The target is a flavodoxin-like domain-containing protein from Actinomycetes.

Target sequence: MTVHLTYGTATHTGSELAQLITERTGITFNSHDSYYRGKYEAADIPAGRVEIQPNTIPSDDGHDDLYTPNHPDIRTLLLISTSDPNRDLTTQLGSIDGLHPLTERAT

Starting nanobody, numbered sequentially rather than by an antibody scheme: QVQLVESGGGLVQAGGSLRLSCAASGFTSSIKVMAWYRQAPGKEREWVAAISLRRGTPKYADSVKGRFTISRDNAKNTVYLQMNSLKPEDTAVYYCYVLSENIYWGQGTQVTVSA

Here is the predicted structure of the unmutated complex.
């Protein structure tokens, strides 16, 4: 019953995308860091979670992999997990130039 | 169908140990990273430990280094978190995290450490 949505952008940084989303939706992000995700933004929302992170996976040898190798031009990912998919949120995201839906999966 | 099955949480006294498990199944793409996060009431979800499946190199948040050990059974796509020397500050819901073609979260398992 959880939907996982992934969007990507080739043009926005994580901080720029976070600002654009905050402006459209009122979602307030907090900054975090973890080894294999790098610096990322995250927000809890009533029915789920929204995260913004780089498309790269750091490696020990300096040769980074991609989170989405089928989309090598994408620099920044927007990741949404929700038990209550919200058409308002997806409509608001559609107003952001350069942000494209990549995948949708249910679990 | 993608599934994450978490287990191993519970109530334990300070200084005790718990072992968490997360079994991942139904993935059609290669799993790249498995990790544990935790979230205490009223706090942000925070990273605890992660392991890269290609190289198997464990990484830890500073707050758990030396006390927690992440490991993986490659044949079963299962990650473990051995938690030793537990402190009341470790009390949280612990979430399994799996990166493949998408990011997937488990439902969480409660760990409660009493003084």
């Amino acid at each position: 019953m959880t939907v996982h949505l992934t969007y990507g952008t080739a043009t926005h940084t994580g901080s720029e995308l976070a600002q654009l989303i905050t402006e459209r939706t009122g979602i307030t992000f907090n900054s975090h860091d973890s080894y294999y995700r790098g610096k990322y933004e995250a927000a809890d929302i009533p029915a789920g979670r929204v995260e913004i992170q780089p498309n790269t996976i750091p490696s020990d040898d300096g040769h980074d992999d991609l989170y989405t190798p089928n989309h090598p031009d994408i620099r920044t990912l927007l990741l949404i997990s929700t038990s209550d998919p919200n058409r308002d949120l997806t409509t608001q995201l559609g107003s952001i130039d350069g942000l494209h839906p990549l995948t949708e999966r249910a679990t | 169908q993608v599934q994450l099955v978490e287990s191993g949480g519970g109530l334990v006294q300070a200084g005790g140990s718990l072992r968490l498990s997360c079994a991942a199944s139904g993935f059609t793409s290669s799993i790249k990273v498995m990790a544990w996060y935790r979230q205490a009431p009223g706090k942000e979800r925070e990273w605890v430990a992660a392991i890269s499946l290609r190289r198997g190199t464990p990484k830890y948040a500073d707050s758990v280094k030396g006390r927690f050990t992440i490991s993986r059974d490659n044949a079963k796509n299962t990650v473990y978190l051995q938690m030793n020397s537990l402190k009341p500050e470790d009390t949280a819901v612990y979430y399994c995290y799996v990166l493949s073609e998408n990011i997937y979260w488990g439902q969480g398992t409660q760990v409660t450490v009493s003084a």

All structures and outcomes here come from computational predictions assessed at the interface, not from measurements.

The first step combines S52R in CDR2 with N102F in CDR3, and the design ranks better. Arg52 keeps serine's contact with the target's Tyr36, reaches Ser59 and the Pro58 backbone, and takes over the Asp65 salt bridge from the binder's Arg54. Phe102 trades hydrogen bonds to the target's Thr6 and Thr103 for packing against Thr103 and Arg105. Either mutation could supply the gain, and both enter the current lead.

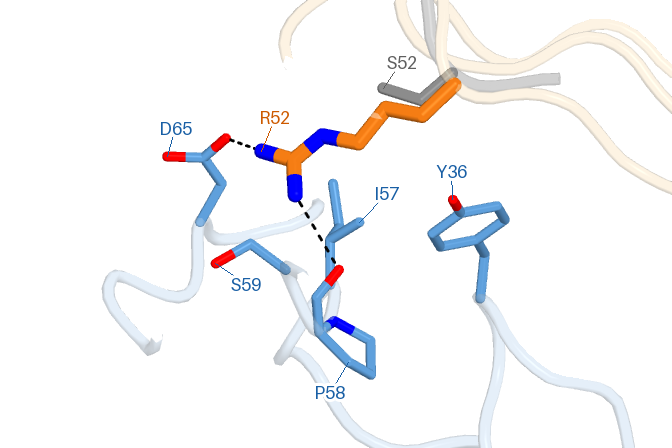
S52R, with the old side chain in gray, the new one in orange, and the target's Tyr36, Pro58, Ser59 and Asp65 in blue. Each close-up shows one of several predicted models, with close polar atoms joined by dashes; a bond that most other predictions lack is treated as absent in the text.

Next come G56L in CDR2 and Y104F in CDR3, which rank far worse. The complex cannot be modelled with confidence, so any explanation is tentative. Phenylalanine lacks the hydroxyl that probably lets Tyr104 hydrogen-bond to the target's Arg105, while leucine may strain a loop that had a flexible glycine.

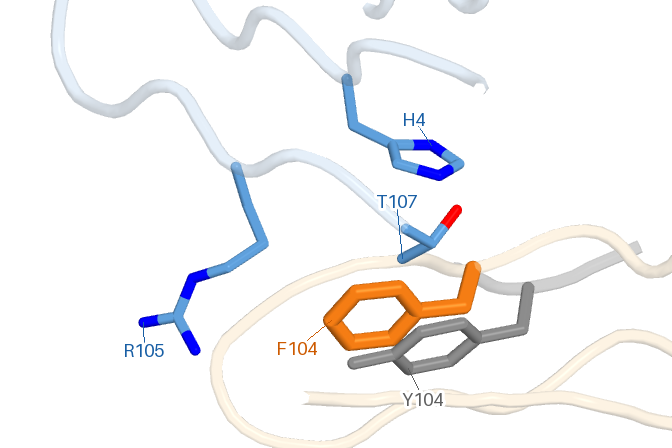
Y104F beside the target's His4, Arg105 and Thr107.

T57I in CDR2, together with Y104Q, is predicted to be harmful. Ile57 retains the backbone hydrogen bond to the target's Tyr36 but cannot donate threonine's bond to Asp60. Gln104 loses the target's Arg105 and only grazes Thr107, so both positions give something up.

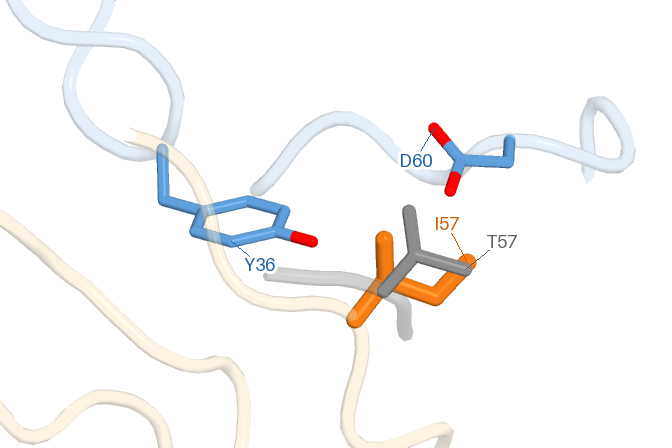
T57I with the target's Tyr36 and Asp60.

With E101K and F102L in CDR3, the design ranks far worse. No reliable binding mode emerges. Lysine might be repelled by the target's nearby Arg105, and leucine offers Thr103 and Arg105 less surface than the ring did.

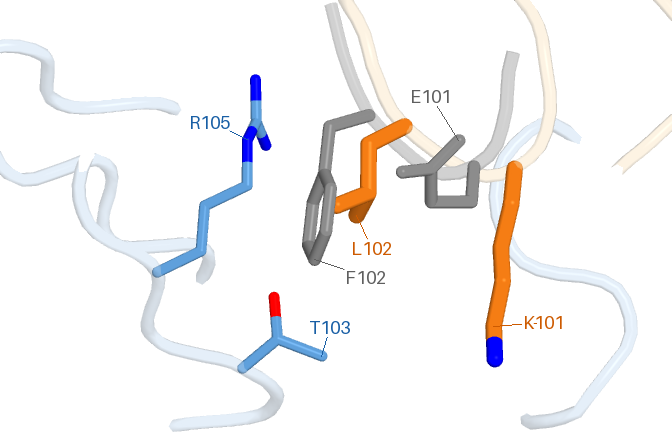
E101K and F102L near the target's Thr103 and Arg105.

The CDR3 pair L99Q and I103M is predicted to bind much more tightly. The nanobody shifts on the target. Gln99 keeps leucine's contact with the target's Tyr67 and adds a hydrogen bond to Gln53. Where Ile103 met only the target's Leu79, Met103 spreads across Arg49, Val50, Glu51, Leu79, Ile80 and Ser81, and its backbone bonds to His4. A long, flexible side chain seems to suit these strands, though the credit cannot be divided. Both mutations join the current lead.

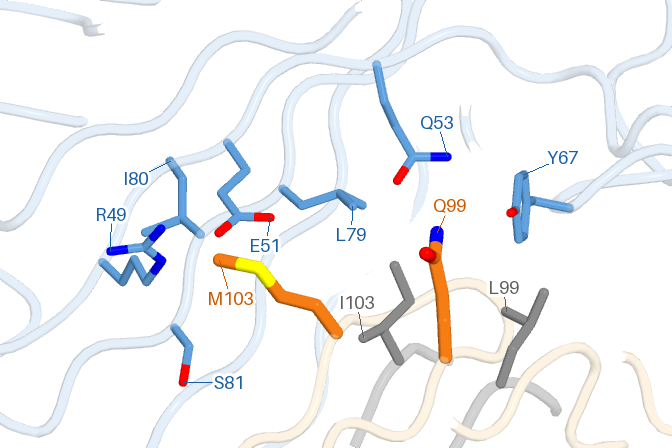
L99Q and I103M among the target's Arg49, Glu51, Gln53, Tyr67, Leu79, Ile80 and Ser81.

R55Q in CDR2 and S100I in CDR3 together rank far worse. Arg55 had a salt bridge to the target's Asp61 and a hydrogen bond to the His63 backbone, and glutamine holds neither. Ile100, like serine, merely brushes the target's Tyr67, so losing a positive charge beside this acidic loop is the likelier cause.

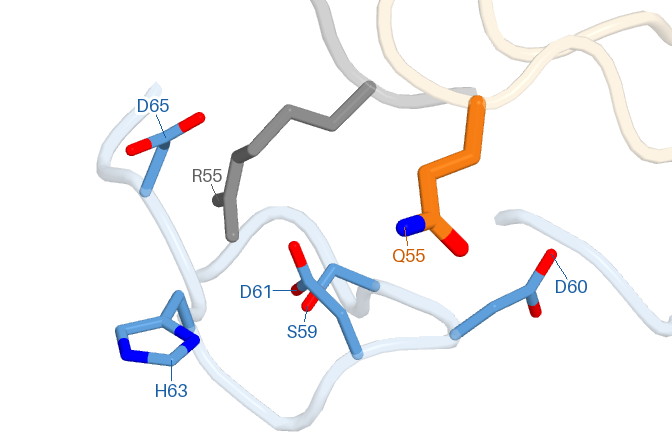
R55Q by the target's Asp60, Asp61, His63 and Asp65.

The step carrying E101D and Y104L is predicted to bind more weakly. Asp101 keeps the backbone bond to the target's Thr6 and gains links to Thr103 and Arg105, including a salt bridge. Leu104, however, largely loses tyrosine's contact with the target's His4, and the binder's Gln99 lets go of Gln53. These losses apparently outweigh the new charge pair.

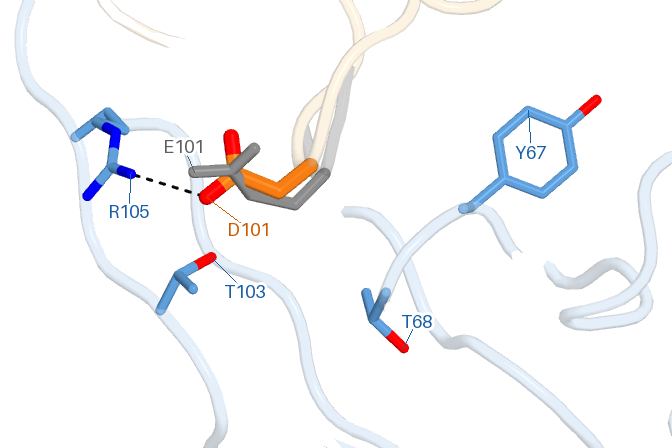
E101D near the target's Tyr67, Thr68, Thr103 and Arg105.

Combining R54S in CDR2 with Q99K gives a design that ranks far worse. Ser54 drops the salt bridge to the target's Asp65, although the binder's Arg52 picks it up. Lys99 lies against the target's Tyr67 and Leu79 but forfeits the hydrogen bond to Gln53, which may be the harder loss to replace.

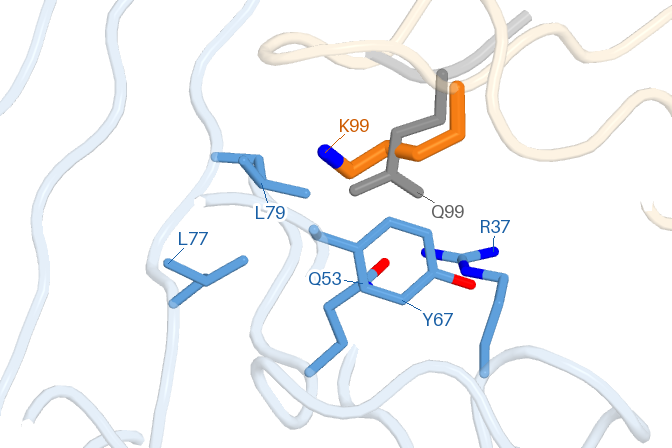
Q99K with the target's Gln53, Tyr67 and Leu79.

R54N with Y104S is predicted to be very harmful. Neither short side chain keeps a lasting hold on the target, leaving Asp65 without Arg54 and His4 without Tyr104. The binder's Arg52 again bridges to Asp65, evidently without making up the difference.

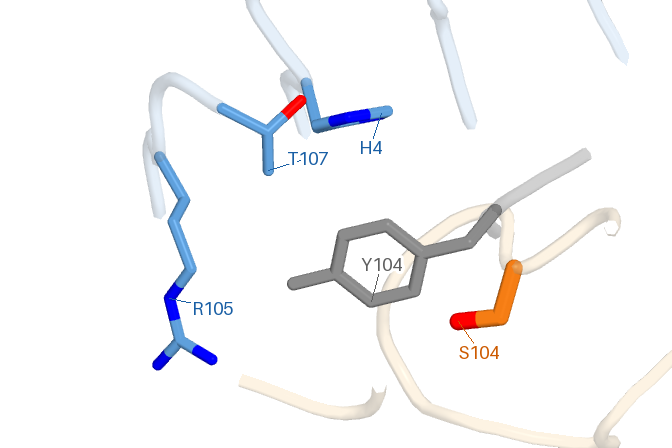
Y104S near the target's His4, Arg105 and Thr107.

Making R52I and R54K in CDR2 is predicted to be helpful. Ile52 gives up arginine's contacts with the target's Pro58 and Ser59 but stays against Ile57, a natural hydrophobic partner. Lys54 rests against the target's Asp65 without the former salt bridge. The contacts do not readily explain the gain, but both mutations are carried into the current lead.

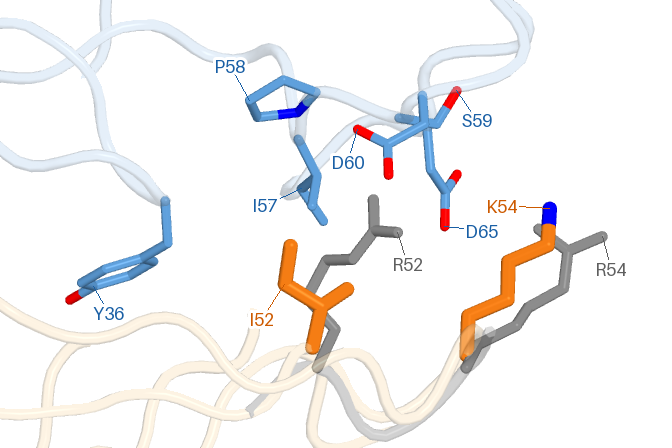
R52I and R54K along the target's Ile57, Pro58, Ser59 and Asp65.

E101Q and Y104D rank worse. Gln101 reproduces glutamate's contacts with the target's Thr6 and Thr103. Asp104 replaces ring packing with a hydrogen bond to the target's His4 and a salt bridge to Arg105, while the binder's Thr28 loses its own bond to Arg105. The polar links may be a poor exchange for the ring.

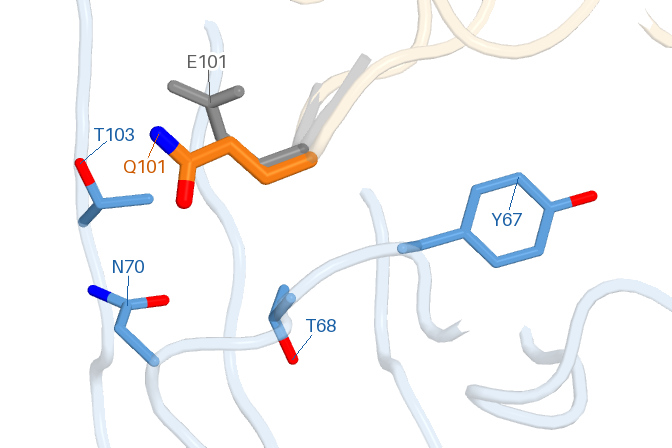
E101Q beside the target's Tyr67, Thr68 and Thr103.

When E101I accompanies Y104Q, the design is predicted to bind more weakly. Ile101 preserves the backbone bond to the target's Thr6 and adds packing against Thr6 and Thr68. Gln104 still touches His4, but the binder's Val2 and Thr28 slip off the target's Thr107 and Arg105. The same slip occurred in the previous step, hinting that tyrosine helps organize this corner.

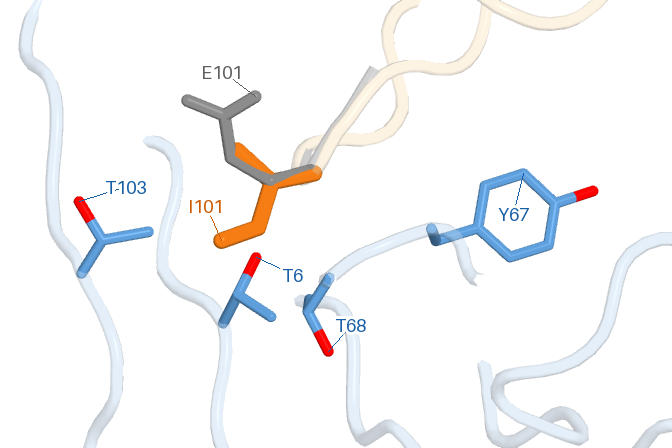
E101I among the target's Thr6, Tyr67, Thr68 and Thr103.

S100D with F102M is predicted to be harmless, ranking about level with the current lead. Met102 covers the same target residues as phenylalanine: His4, Thr103, Glu104 and Arg105. Asp100 gains a salt bridge to Arg105, but the binder's Thr28 loses its bond there, perhaps offsetting it. The current lead stays unchanged.

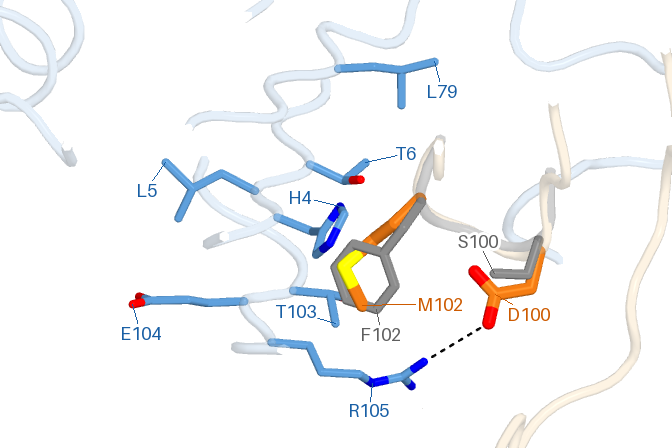
S100D and F102M with the target's His4, Thr103, Glu104 and Arg105.

A50G in CDR2, paired with Y104K, ranks far worse. Without alanine's methyl group, position 50 hardly reaches the target's Tyr36, and the binder's framework Tyr37 and Trp47 lose that residue too. Lys104 leaves the target's His4 for a hydrogen bond to Thr107, so both sites are plausible culprits.

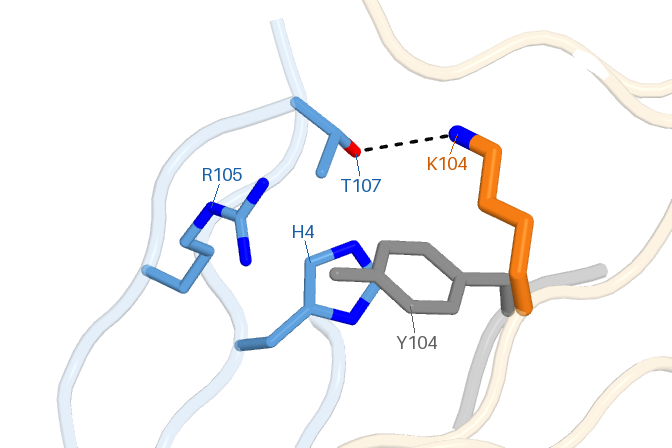
Y104K near the target's His4, Arg105 and Thr107.

The mutations I52V and E101V leave the ranking essentially unchanged, and neither is kept. Val52 still meets the target's Ile57, and Val101 maintains the contacts with Thr6 and Thr103. Position 101 bonds through its backbone, which probably explains why its acid group is dispensable.

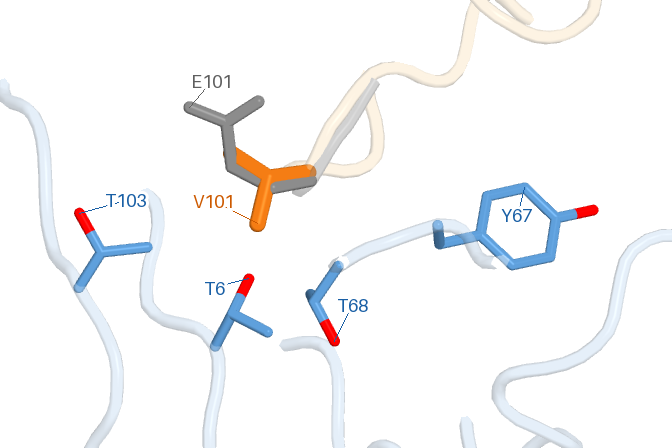
E101V with the target's Thr6, Thr68 and Thr103.

T28D in CDR1 and M103L are predicted to bind much more weakly. Asp28 turns a hydrogen bond with the target's Arg105 into a salt bridge. Leu103 makes backbone bonds to the target's His4 and Ser81, but its packing shrinks to Glu51 and Leu79. The branched side chain probably cannot match methionine's reach.

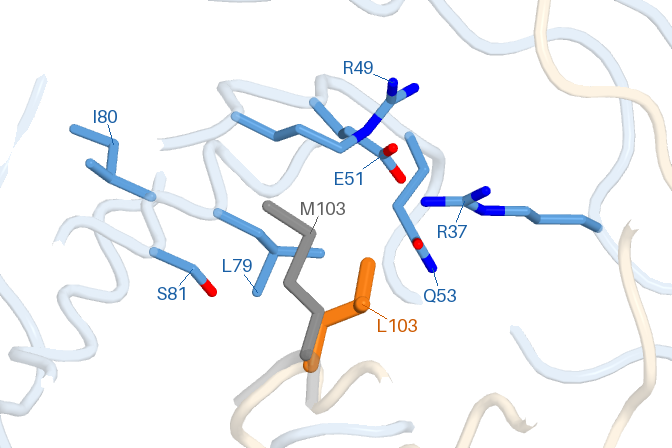
M103L against the target's Arg49, Glu51, Leu79, Ile80 and Ser81.

I52V, this time with Y104R, ranks far worse. Val52 holds the target's Ile57 as before and was tolerated earlier, so suspicion falls on Arg104. It touches and hydrogen-bonds to the target's His4, but brings a like charge near Arg105, and the binder's Val2 and Thr28 again lose their contacts.

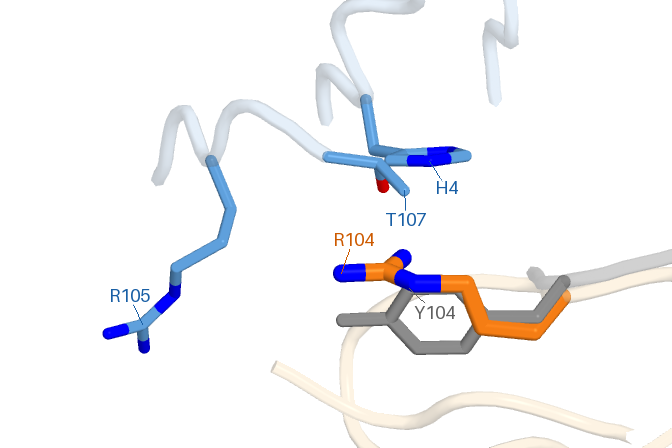
Y104R beside the target's His4, Arg105 and Thr107.

I52L plus F102H ranks about the same as the current lead. Leu52 keeps the target's Ile57 and also reaches Tyr36. His102 gives up the target's Arg105 but retains His4, Thr103 and Glu104, adding Leu5 and a hydrogen bond to Thr6. The exchange seems even, and the pair is not adopted.

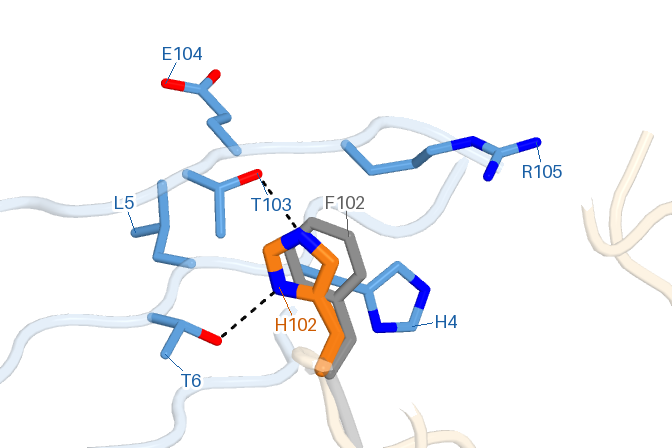
F102H among the target's His4, Leu5, Thr6, Thr103, Glu104 and Arg105.

With A50I and Q99L, the design ranks far worse. Its placement on the target is too uncertain to read new contacts. Isoleucine may crowd the target's Tyr36 where alanine fitted, and leucine cannot make glutamine's hydrogen bond to Gln53.

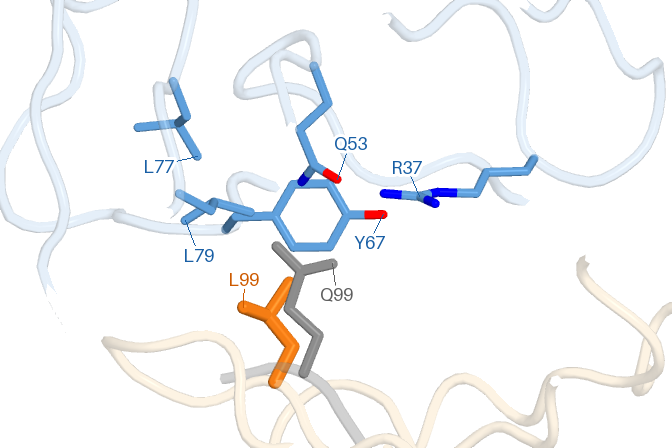
Q99L near the target's Gln53, Tyr67 and Leu79.

The best design overall carries S52I, R54K, L99Q, N102F and I103M. It ranks far better than the start, and its interface is predicted with confidence.

Final sequence: QVQLVESGGGLVQAGGSLRLSCAASGFTSSIKVMAWYRQAPGKEREWVAAIILKRGTPKYADSVKGRFTISRDNAKNTVYLQMNSLKPEDTAVYYCYVQSEFMYWGQGTQVTVSA

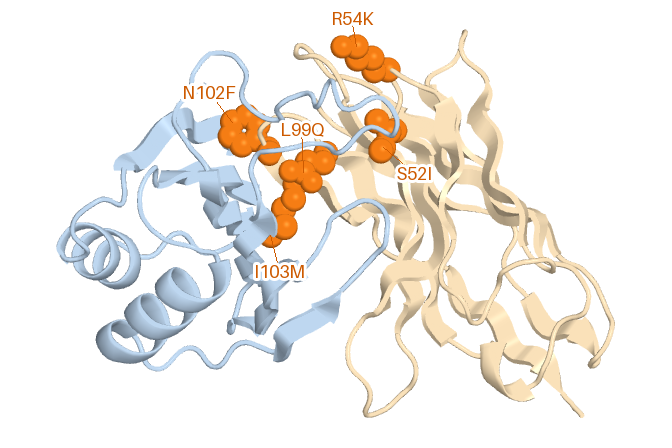
The final complex, with the target in pale blue, the nanobody in pale orange and side chains that differ from the start as orange spheres.

The predictions favor a CDR3 that lies along the target's strands, though paired mutations make each preference an inference. They point to Met103 spanning the target's Arg49 to Glu51 and Leu79 to Ser81, Gln99 bonding to Gln53, and Tyr104 against His4. Position 102 suits phenylalanine, methionine or histidine over the target's Thr103 and Glu104, while 101 works largely through its backbone and accepts valine.

In CDR2, the models prefer a small Ala50 against the target's Tyr36, which the binder's Val33, Tyr37 and Trp47 also contact, and an aliphatic residue at 52 against the target's Ile57. Long, basic side chains at binder positions 54, 55 and 59 complement the target's Asp65, Asp61 and Asp60.

The predictions argue against replacing Tyr104, which ranked lower in every pairing, and against branching at 103, resizing Ala50 or removing the positive charges at 54 and 55. Extra salt bridges to the target's Arg105 never came with a better ranking, so they are a poor reason to give up packing.